# Mutational analysis of a nanobody designed against PqqD

The target was coenzyme PQQ synthesis protein D (PqqD) from Actinomycetes.

Target sequence: METFLRSELELAVTEYGAVLLDLRDGQYWQLSRTAARVVQALRDGRGRDGAVADLTSHFDVAVERARQDVDTLLDELRSAGLAVR

Starting nanobody, numbered sequentially along the chain: QVQLVESGGGLVQAGGSLRLSCAASRRTDSIYTMAWFRQAPGKEREFVAKIEWSDGSTTYGDSVKGRFTISRDKGKNTVYLQMDSLKPEDTAVYYCAASERSRSGFLIRPYGYWGQGTQVTVSS

This is the structural model for those sequences.
Amino acid sequence: METFLRSELELAVTEYGAVLLDLRDGQYWQLSRTAARVVQALRDGRGRDGAVADLTSHFDVAVERARQDVDTLLDELRSAGLAVR
Amino acid sequence: QVQLVESGGGLVQAGGSLRLSCAASRRTDSIYTMAWFRQAPGKEREFVAKIEWSDGSTTYGDSVKGRFTISRDKGKNTVYLQMDSLKPEDTAVYYCAASERSRSGFLIRPYGYWGQGTQVTVSS
């Protein structure tokens, strides 16, 4: 089962991570470099497993830690109203 | 949703003092910074002071250093701005703002909450 970003969000990569702009109200969120990779994987349709793979390939982290970070971020995206199940 | 409510503004003579308060409507365990900004008519909004919620470290704008002190009371979810040696140039609407981050720090909302503002008028 794949988690998807809500519609009407725009992602812009920055030097320090990314900005996620909510087009409905003009509000924005700053994403860490870790969060930016996860959000990019979701937008690309690569799901949870793709996000984990991106973290282990771009950062010096163990796969177990990458899974924890992805799951934490997915929960926080849902709580912020930025993701759907 | 966090609501910020400023109070303590008013009319004061130059050289006088005022203390502003800004109370948050609910627990601020996701708030990591609270700050004061001000805007005089016809001017751009100006940063005044900020305080890091966890360790209490402070930053001030150049125009207010040495005269203004920001502080917090975590138990009351309140930030204060003590304004001393007030000048007519300090006349403005003062706004409280707060920045939020998720518990992991992955999601950050800088200055996503603003109060309605409180007027400070310094007469010569």
């Amino acid at each position: 089962m794949e988690t998807f970003l809500r519609s009407e969000l725009e992602l812009a990569v920055t030097e320090y991570g990314a900005v996620l702009l909510d087009l409905r109200d003009g509000q924005y969120w700053q994403l860490s470099r870790t969060a930016a990779r996860v959000v990019q994987a979701l937008r690309d349709g690569r799901g949870r497993d793709g996000a984990v793979a991106d973290l282990t390939s771009h950062f010096d982290v163990a796969v177990e830690r990458a899974r924890q970070d992805v799951d934490t971020l997915l929960d926080e995206l849902r709580s912020a109203g930025l993701a759907v199940r | 949703q966090v609501q910020l409510v400023e109070s303590g503004g008013g009319l004061v003579q130059a050289g006088g003092s005022l203390r502003l308060s800004c109370a948050a409507s609910r627990r601020t365990d996701s708030i990591y910074t609270m700050a004061w900004f001000r805007q005089a008519p016809g001017k751009e909004r100006e940063f005044v002071a900020k305080i890091e919620w966890s360790d209490g470290s402070t930053t001030y704008g150049d125009s207010v250093k040495g005269r203004f002190t920001i502080s917090r009371d975590k138990g009351k979810n309140t930030v204060y701005l003590q304004m001393d040696s007030l000048k007519p140039e300090d006349t403005a609407v003062y706004y409280c703002a707060a920045s939020e981050r998720s518990r992991s720090g992955f999601l950050i909302r800088p200055y996503g909450y603003w109060g309605q503002g409180t007027q400070v008028t310094v007469s010569s």

All structures and effects on binding were computational predictions, not measurements.

1. The first candidate changed binder serine 102 to leucine and proline 110 to aspartate, both in the CDR3 loop. In the starting design, the initial reference, Ser102 hydrogen-bonded to target Glu76, and Pro110 rested against target Tyr28 and Gln30. The modelled interface deteriorated sharply. No reliable binding mode emerged, and the two mutations' effects could not be separated.

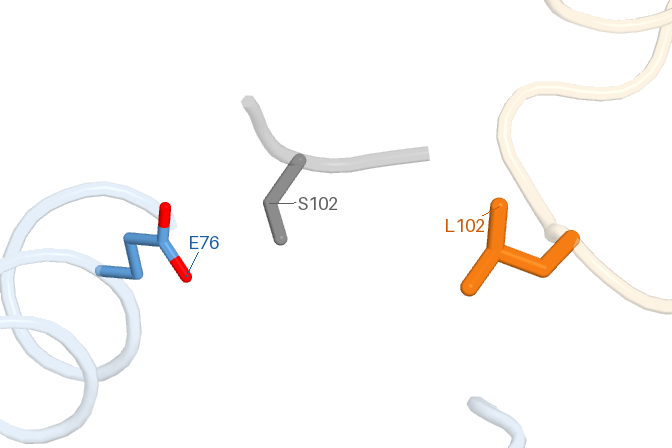
Serine 102 to leucine near target Glu76, overlaid on the reference pose, with the old side chain gray, the new one orange and the target blue. Dashes in these pictures mark polar contacts in a single prediction; the text goes by what most predictions agree on, which may be fewer bonds.

2. Binder arginine 109, which hydrogen-bonded to target Gln27 and lay against Trp29, was mutated to serine. Predicted affinity decreased greatly. The nanobody could not be placed with confidence, suggesting that serine was too short to replace arginine along this target strand.

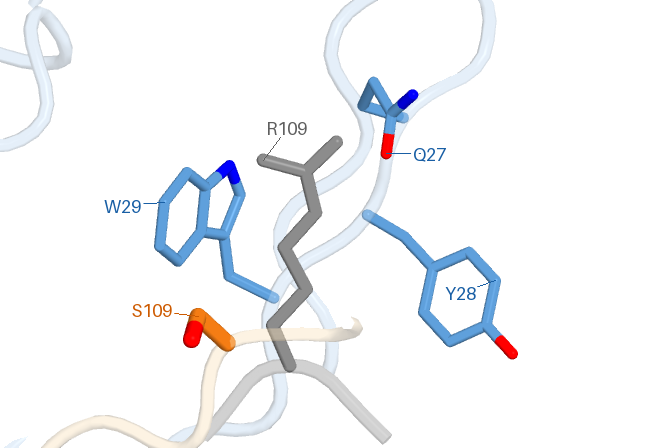
Arginine 109 to serine, with target Gln27, Tyr28 and Trp29.

3. Leucine 107 to aspartate was combined with proline 110 to valine. Binder Leu107 had contacted target Trp29, Leu73, Glu76 and Leu77, and Pro110 target Tyr28 and Gln30. The candidate scored far below the reference, and its placement was uncertain. A carboxylate in a largely hydrophobic pocket beside Glu76 was a plausible cause, although it was not tested alone.

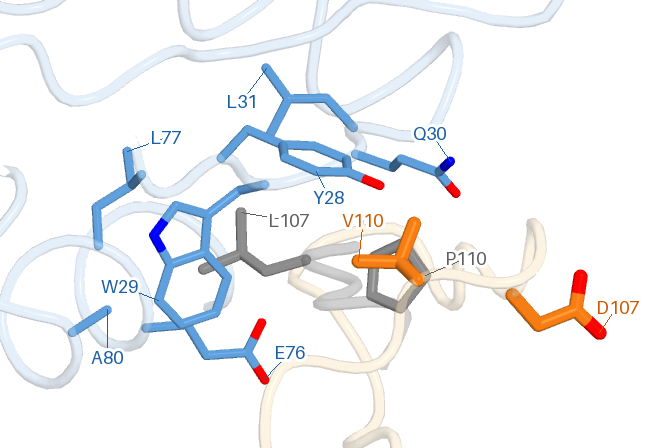
Leucine 107 to aspartate and proline 110 to valine, overlaid on the reference pose, with target Tyr28, Trp29, Glu76 and Leu77.

4. This candidate changed serine 104 to lysine and phenylalanine 106 to tryptophan. Binder Ser104 had hydrogen-bonded to target Glu76, while Phe106 paired its backbone with target Ser32 and contacted the helical residues Thr34, Asp69, Thr72 and Leu73. The combination was predicted to be neutral and was not retained. Lys104 exchanged the Glu76 bonds for contact with Thr72, and Trp106 kept the old partners except Thr34 and Thr72. Either both mutations were tolerated or their effects cancelled.

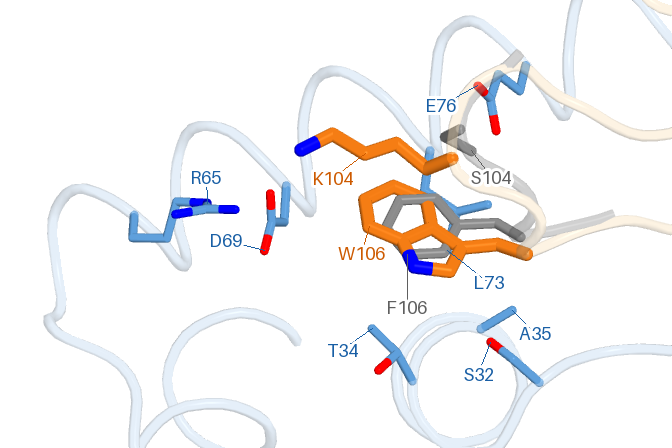
Phenylalanine 106 to tryptophan and serine 104 to lysine, with target Ser32, Asp69, Leu73 and Glu76.

5. Binder phenylalanine 106, seated against target Thr34, Asp69, Thr72 and Leu73, was mutated to methionine. The modelled interface improved, and this candidate became the reference. Met106 kept those contacts and the backbone bond to target Ser32, while binder Leu107 traded target Leu73 for Leu82. A flexible side chain may have fitted the helices better, but the contacts alone did not explain the gain.

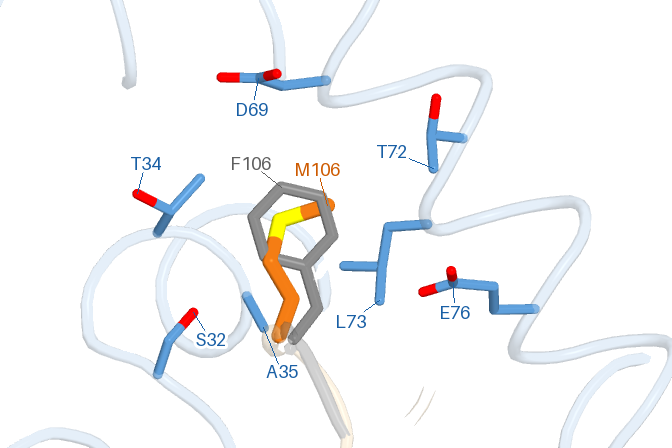
Phenylalanine 106 to methionine, with target Ser32, Thr34, Asp69, Thr72 and Leu73.

6. Serine 102 to arginine replaced a binder residue that hydrogen-bonded to target Glu76. The candidate was expected to be a weaker binder. Arg102 touched target Glu76 and Ala80 without that bond, and binder Met106 lost contact with target Thr72. Opposite charge apparently did not substitute for a well-placed hydroxyl.

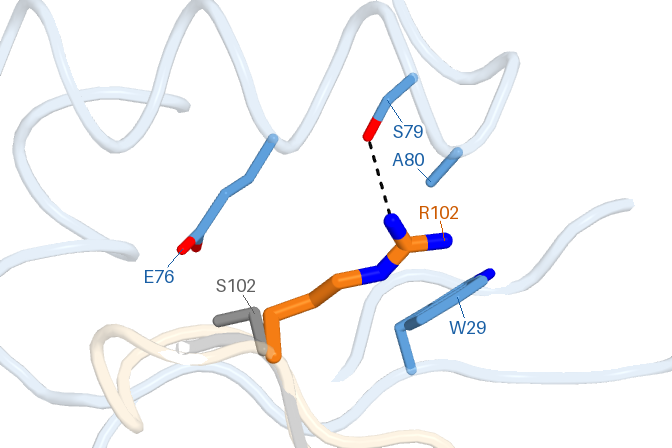
Serine 102 to arginine, with target Trp29, Glu76, Ser79 and Ala80.

7. The same partner of target Glu76, binder serine 102, was changed to threonine. Predicted affinity was essentially unchanged, and the reference stood. Thr102 preserved the hydrogen bond, and binder Leu107 switched from target Leu82 back to Leu73. Either small hydroxyl-bearing residue appeared to suit this position.

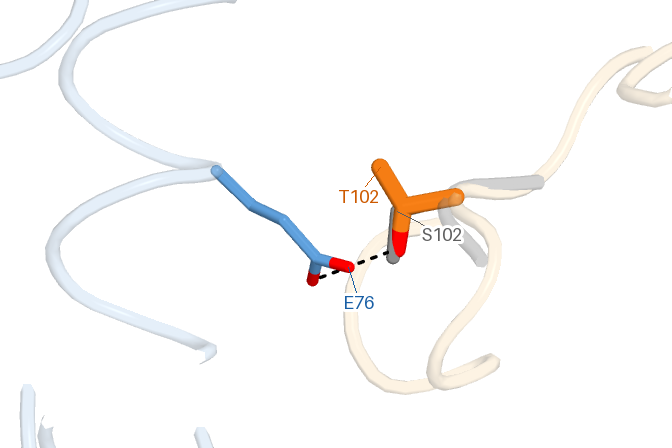
Serine 102 to threonine, with target Glu76.

8. Arginine 103 to lysine accompanied leucine 107 to phenylalanine. The backbone of binder Arg103 had bonded to target Glu76, and Leu107 had contacted target Trp29, Glu76, Leu77 and Leu82. The pair was predicted to be strongly deleterious. Lys103 kept the backbone bond, whereas Phe107 gained target Leu31, Leu73 and Ala80 but lost Leu77 and Leu82. Binder Arg109 added packing against target Gln27. The rigid ring may have fitted the pocket poorly, though a contribution from lysine was not excluded.

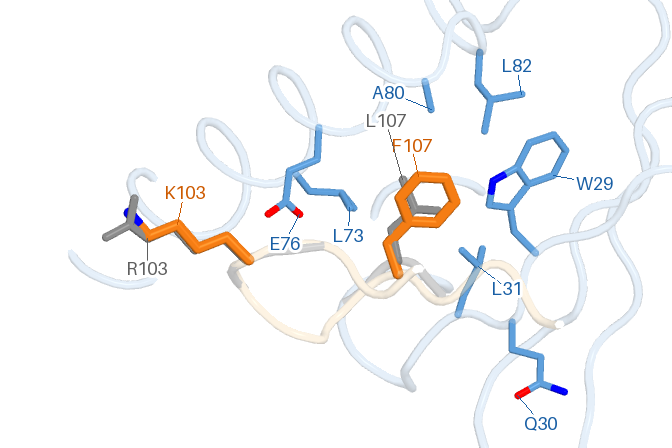
Leucine 107 to phenylalanine and arginine 103 to lysine, with target Trp29, Leu31, Leu73 and Glu76.

9. Serine 102 to glycine and leucine 107 to methionine were introduced together. Binder Ser102 had bonded to target Glu76, and Leu107 had occupied the pocket beside target Trp29. The candidate scored below the reference. Gly102 only grazed Glu76, while Met107 contacted target Trp29, Leu31, Leu73, Glu76 and Leu77. Since the pocket remained filled, the missing hydroxyl was a reasonable but unproven explanation.

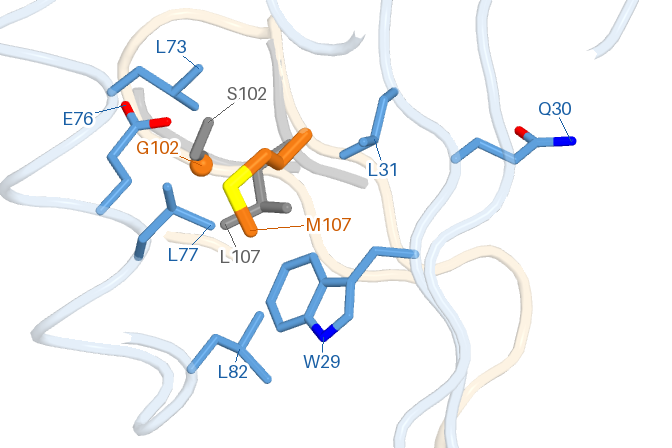
Leucine 107 to methionine and serine 102 to glycine, with target Trp29, Leu73, Glu76 and Leu77.

10. Binder methionine 106 and isoleucine 108 were both mutated to leucine. Met106 had bonded to target Ser32 and lain against the helices, and Ile108 had met target Gln30 through backbone pairing and packing. Predicted affinity decreased steeply. The complex was too uncertain to interpret, but as both mutations preserved hydrophobicity, side-chain shape may have mattered.

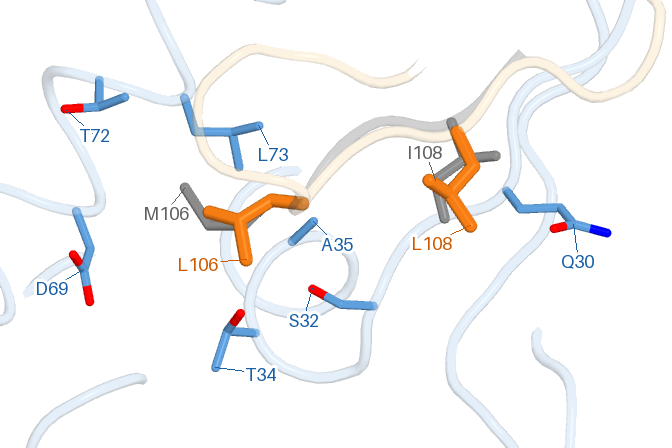
Methionine 106 and isoleucine 108 to leucine, with target Gln30, Ser32, Thr34 and Leu73.

11. This candidate carried isoleucine 108 to arginine and arginine 109 to glutamate. Binder Ile108 had paired with target Gln30, and Arg109 had engaged target Gln27 and Trp29. It was expected to be a much weaker binder, and no dependable pose was found. Removing Arg109 could have sufficed, as in candidate 2, although Arg108 may also have contributed.

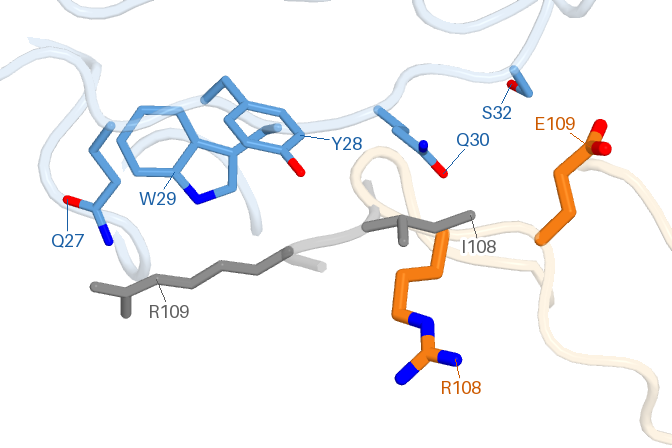
Isoleucine 108 to arginine and arginine 109 to glutamate, with target Gln27, Trp29 and Gln30.

12. Binder arginine 103, whose backbone bonded to target Glu76, was mutated to proline. The candidate scored about level with the reference and was not adopted. Proline, which has no backbone amide hydrogen, lost the bond but still lay against Glu76. Neither that bond nor the arginine side chain seemed essential.

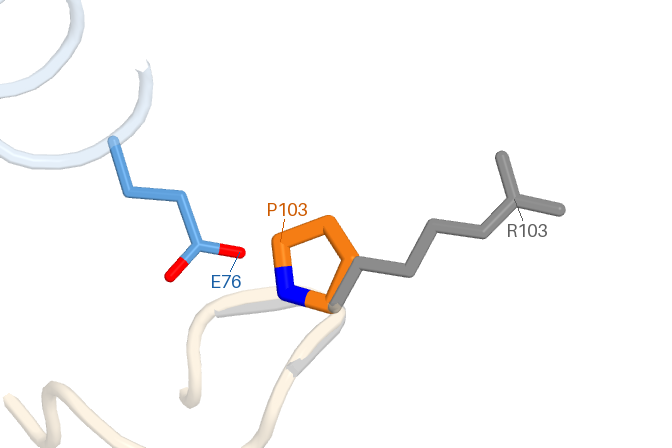
Arginine 103 to proline, with target Glu76.

13. Isoleucine 108 to leucine was paired with proline 110 to serine. Both binder residues had contacted target Gln30, and Pro110 also Tyr28. The modelled interface neither improved nor deteriorated appreciably, so the reference was kept. Leu108 preserved the Gln30 contacts. Ser110 still touched Tyr28 and added backbone hydrogen bonds to target Gln27 and Tyr28 and a bond to Gln30, while binder Arg109 gained packing against Gln27. The extra bonds brought no evident net benefit. Tolerance of Leu108 here pointed tentatively to Leu106 as the liability in candidate 10.

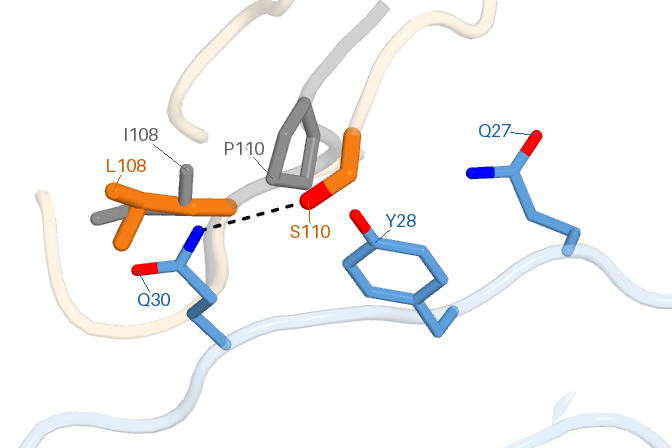
Proline 110 to serine and isoleucine 108 to leucine, with target Gln27, Tyr28 and Gln30.

14. Methionine 106 to leucine was combined with isoleucine 108 to asparagine. Binder Met106 had contacted target Thr34, Asp69, Thr72 and Leu73, and Ile108 target Gln30. The mutations were predicted to be deleterious. Both positions kept their backbone bonds, but Leu106 packed only against Leu73, Asn108 lost its packing against Gln30, and binder Leu107 lost target Leu82. Branched leucine probably lacked methionine's reach, although either mutation could have caused the decline.

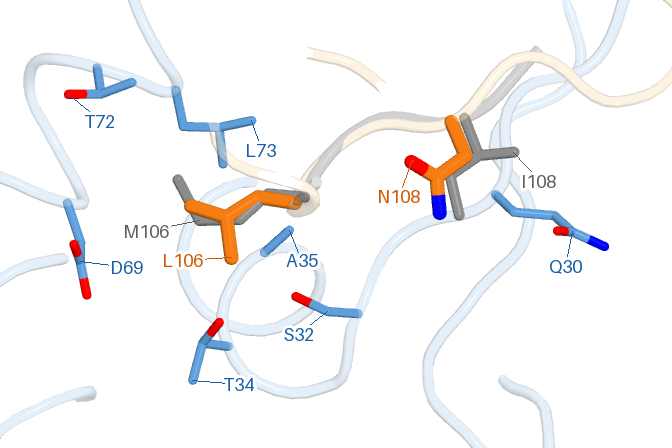
Methionine 106 to leucine and isoleucine 108 to asparagine, with target Gln30, Ser32, Thr72 and Leu73.

15. Arginine 103 to proline was combined with proline 110 to isoleucine. Binder Arg103 had bonded to target Glu76, and Pro110 had rested against target Tyr28 and Gln30. Predicted affinity increased greatly, making this candidate the reference. Pro103 made only marginal contact with Glu76, whereas Ile110 kept proline's packing and added backbone bonds to target Gln27 and Tyr28. Binder Leu107 exchanged target Leu82 for Leu73, and binder Arg109 packed against Gln27. Because Pro103 alone had been neutral, Ile110 was the likelier source, perhaps in concert with it. Ser110 had formed the same backbone bonds, suggesting that hydrophobic bulk also mattered.

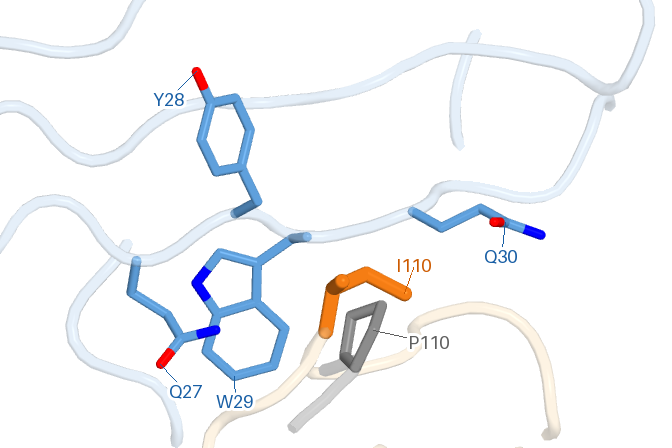
Proline 110 to isoleucine, with target Gln27, Tyr28, Trp29 and Gln30.

16. This candidate changed threonine 33 to aspartate in CDR1 and tyrosine 111 to leucine in CDR3. Binder Thr33 had no persistent target contact, and Tyr111 only brushed target Gln27. The candidate scored above the reference and replaced it. Asp33 likewise lacked a stable contact and Leu111 remained peripheral, so the contacts did not explain the gain.

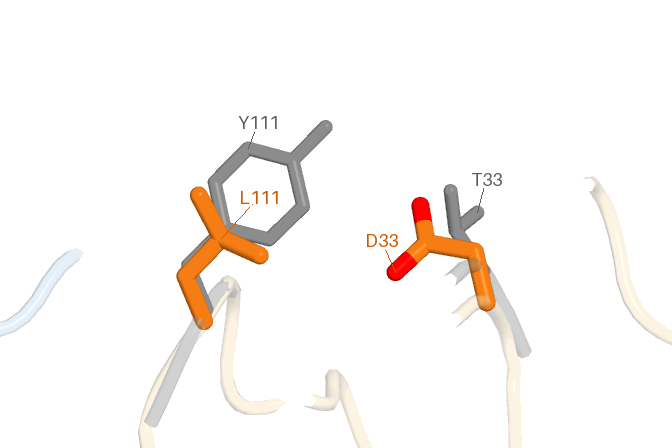
Tyrosine 111 to leucine and threonine 33 to aspartate, with no target residue near enough to draw.

17. Proline 103 to lysine accompanied arginine 109 to aspartate. Binder Pro103 had scarcely reached target Glu76, while Arg109 had lain against target Gln27 and Trp29. The modelled interface deteriorated severely, leaving no credible binding mode. Although the mutations were not separated, the result matched the earlier replacements of Arg109 by short or acidic residues.

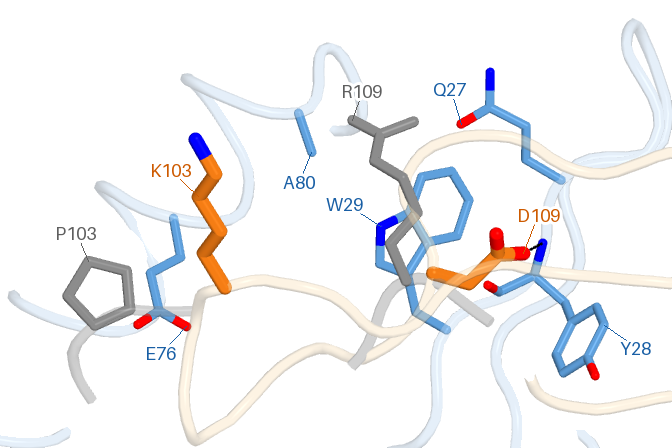
Arginine 109 to aspartate and proline 103 to lysine, with target Gln27, Trp29 and Glu76.

18. Leucine 107 to arginine was introduced with glycine 112 to serine. Binder Leu107 had sat among target Trp29, Leu31, Leu73, Glu76 and Leu77, and Gly112 had lightly touched target Gln27. The candidate was expected to be a far weaker binder and could not be positioned reliably. As in candidate 3, a charge in the hydrophobic pocket was the probable, though not isolated, cause.

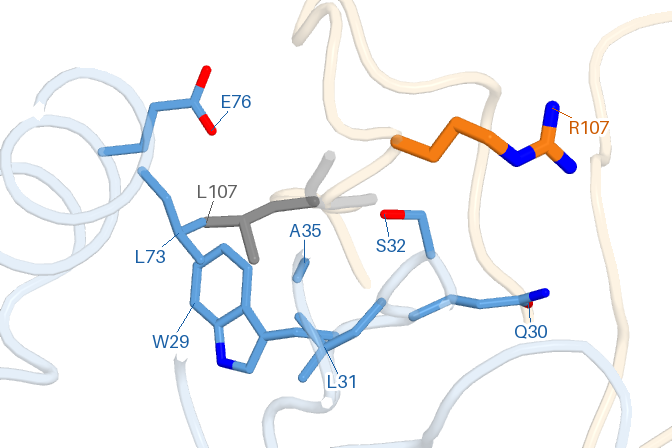
Leucine 107 to arginine, with target Trp29, Leu31, Leu73 and Glu76.

19. Binder arginine 109, in contact with target Gln27 and Trp29, was mutated to lysine. The mutation was predicted to be neutral and was not carried forward. Lys109 kept both contacts, suggesting that either long, positively charged side chain could serve.

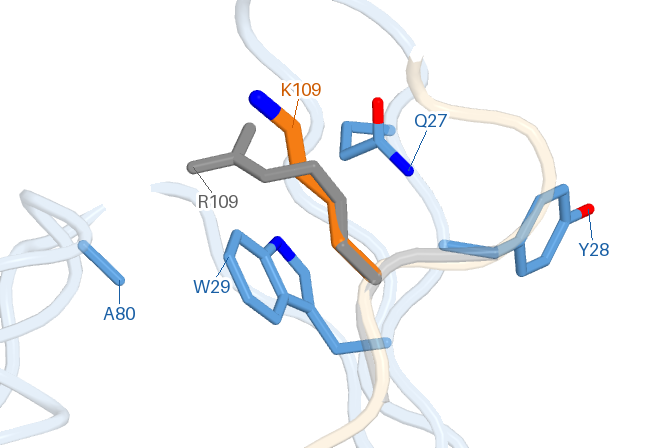
Arginine 109 to lysine, with target Gln27, Tyr28, Trp29 and Ala80.

Candidate 16 was the best overall and scored far above the starting design, with a confidently predicted interface. It carried threonine 33 to aspartate, arginine 103 to proline, phenylalanine 106 to methionine, proline 110 to isoleucine and tyrosine 111 to leucine.

Final sequence: QVQLVESGGGLVQAGGSLRLSCAASRRTDSIYDMAWFRQAPGKEREFVAKIEWSDGSTTYGDSVKGRFTISRDKGKNTVYLQMDSLKPEDTAVYYCAASERSPSGMLIRILGYWGQGTQVTVSS

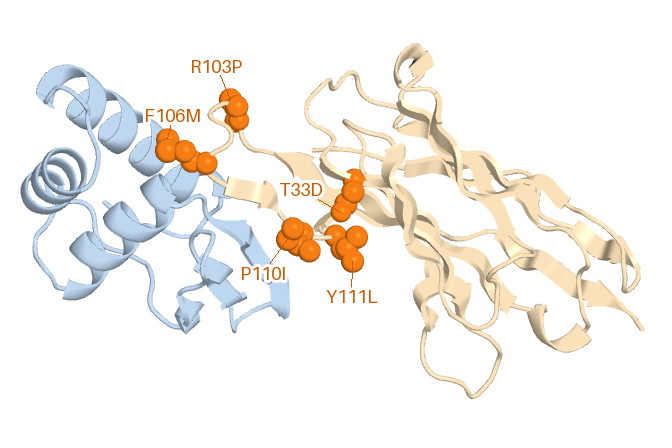
The final complex, with the target pale blue, the binder pale orange and side chains differing from the start as orange spheres.

Overall, the predictions favored a CDR3 whose backbone at positions 106, 108 and 110 paired with target Ser32, Gln30 and Tyr28, respectively. Along that segment they favored methionine at 106 against the target helices, leucine at 107 in the pocket between target Trp29, Leu31, Leu73 and Leu77, an aliphatic residue at 108, arginine or lysine at 109 against Trp29, and isoleucine at 110. Target Glu76 was best met by serine or threonine at 102, with further hydrogen bonds from binder Ser104, which appeared replaceable. Binder Asp33 and Leu111 were favored as a pair, for no evident structural reason.

The predictions disfavored arginine at 102 and serine at 109. On the less direct evidence of paired mutations, they also argued against glycine or leucine at 102, leucine at 106, charged or aromatic residues at 107, polar residues at 108 and acidic residues at 109.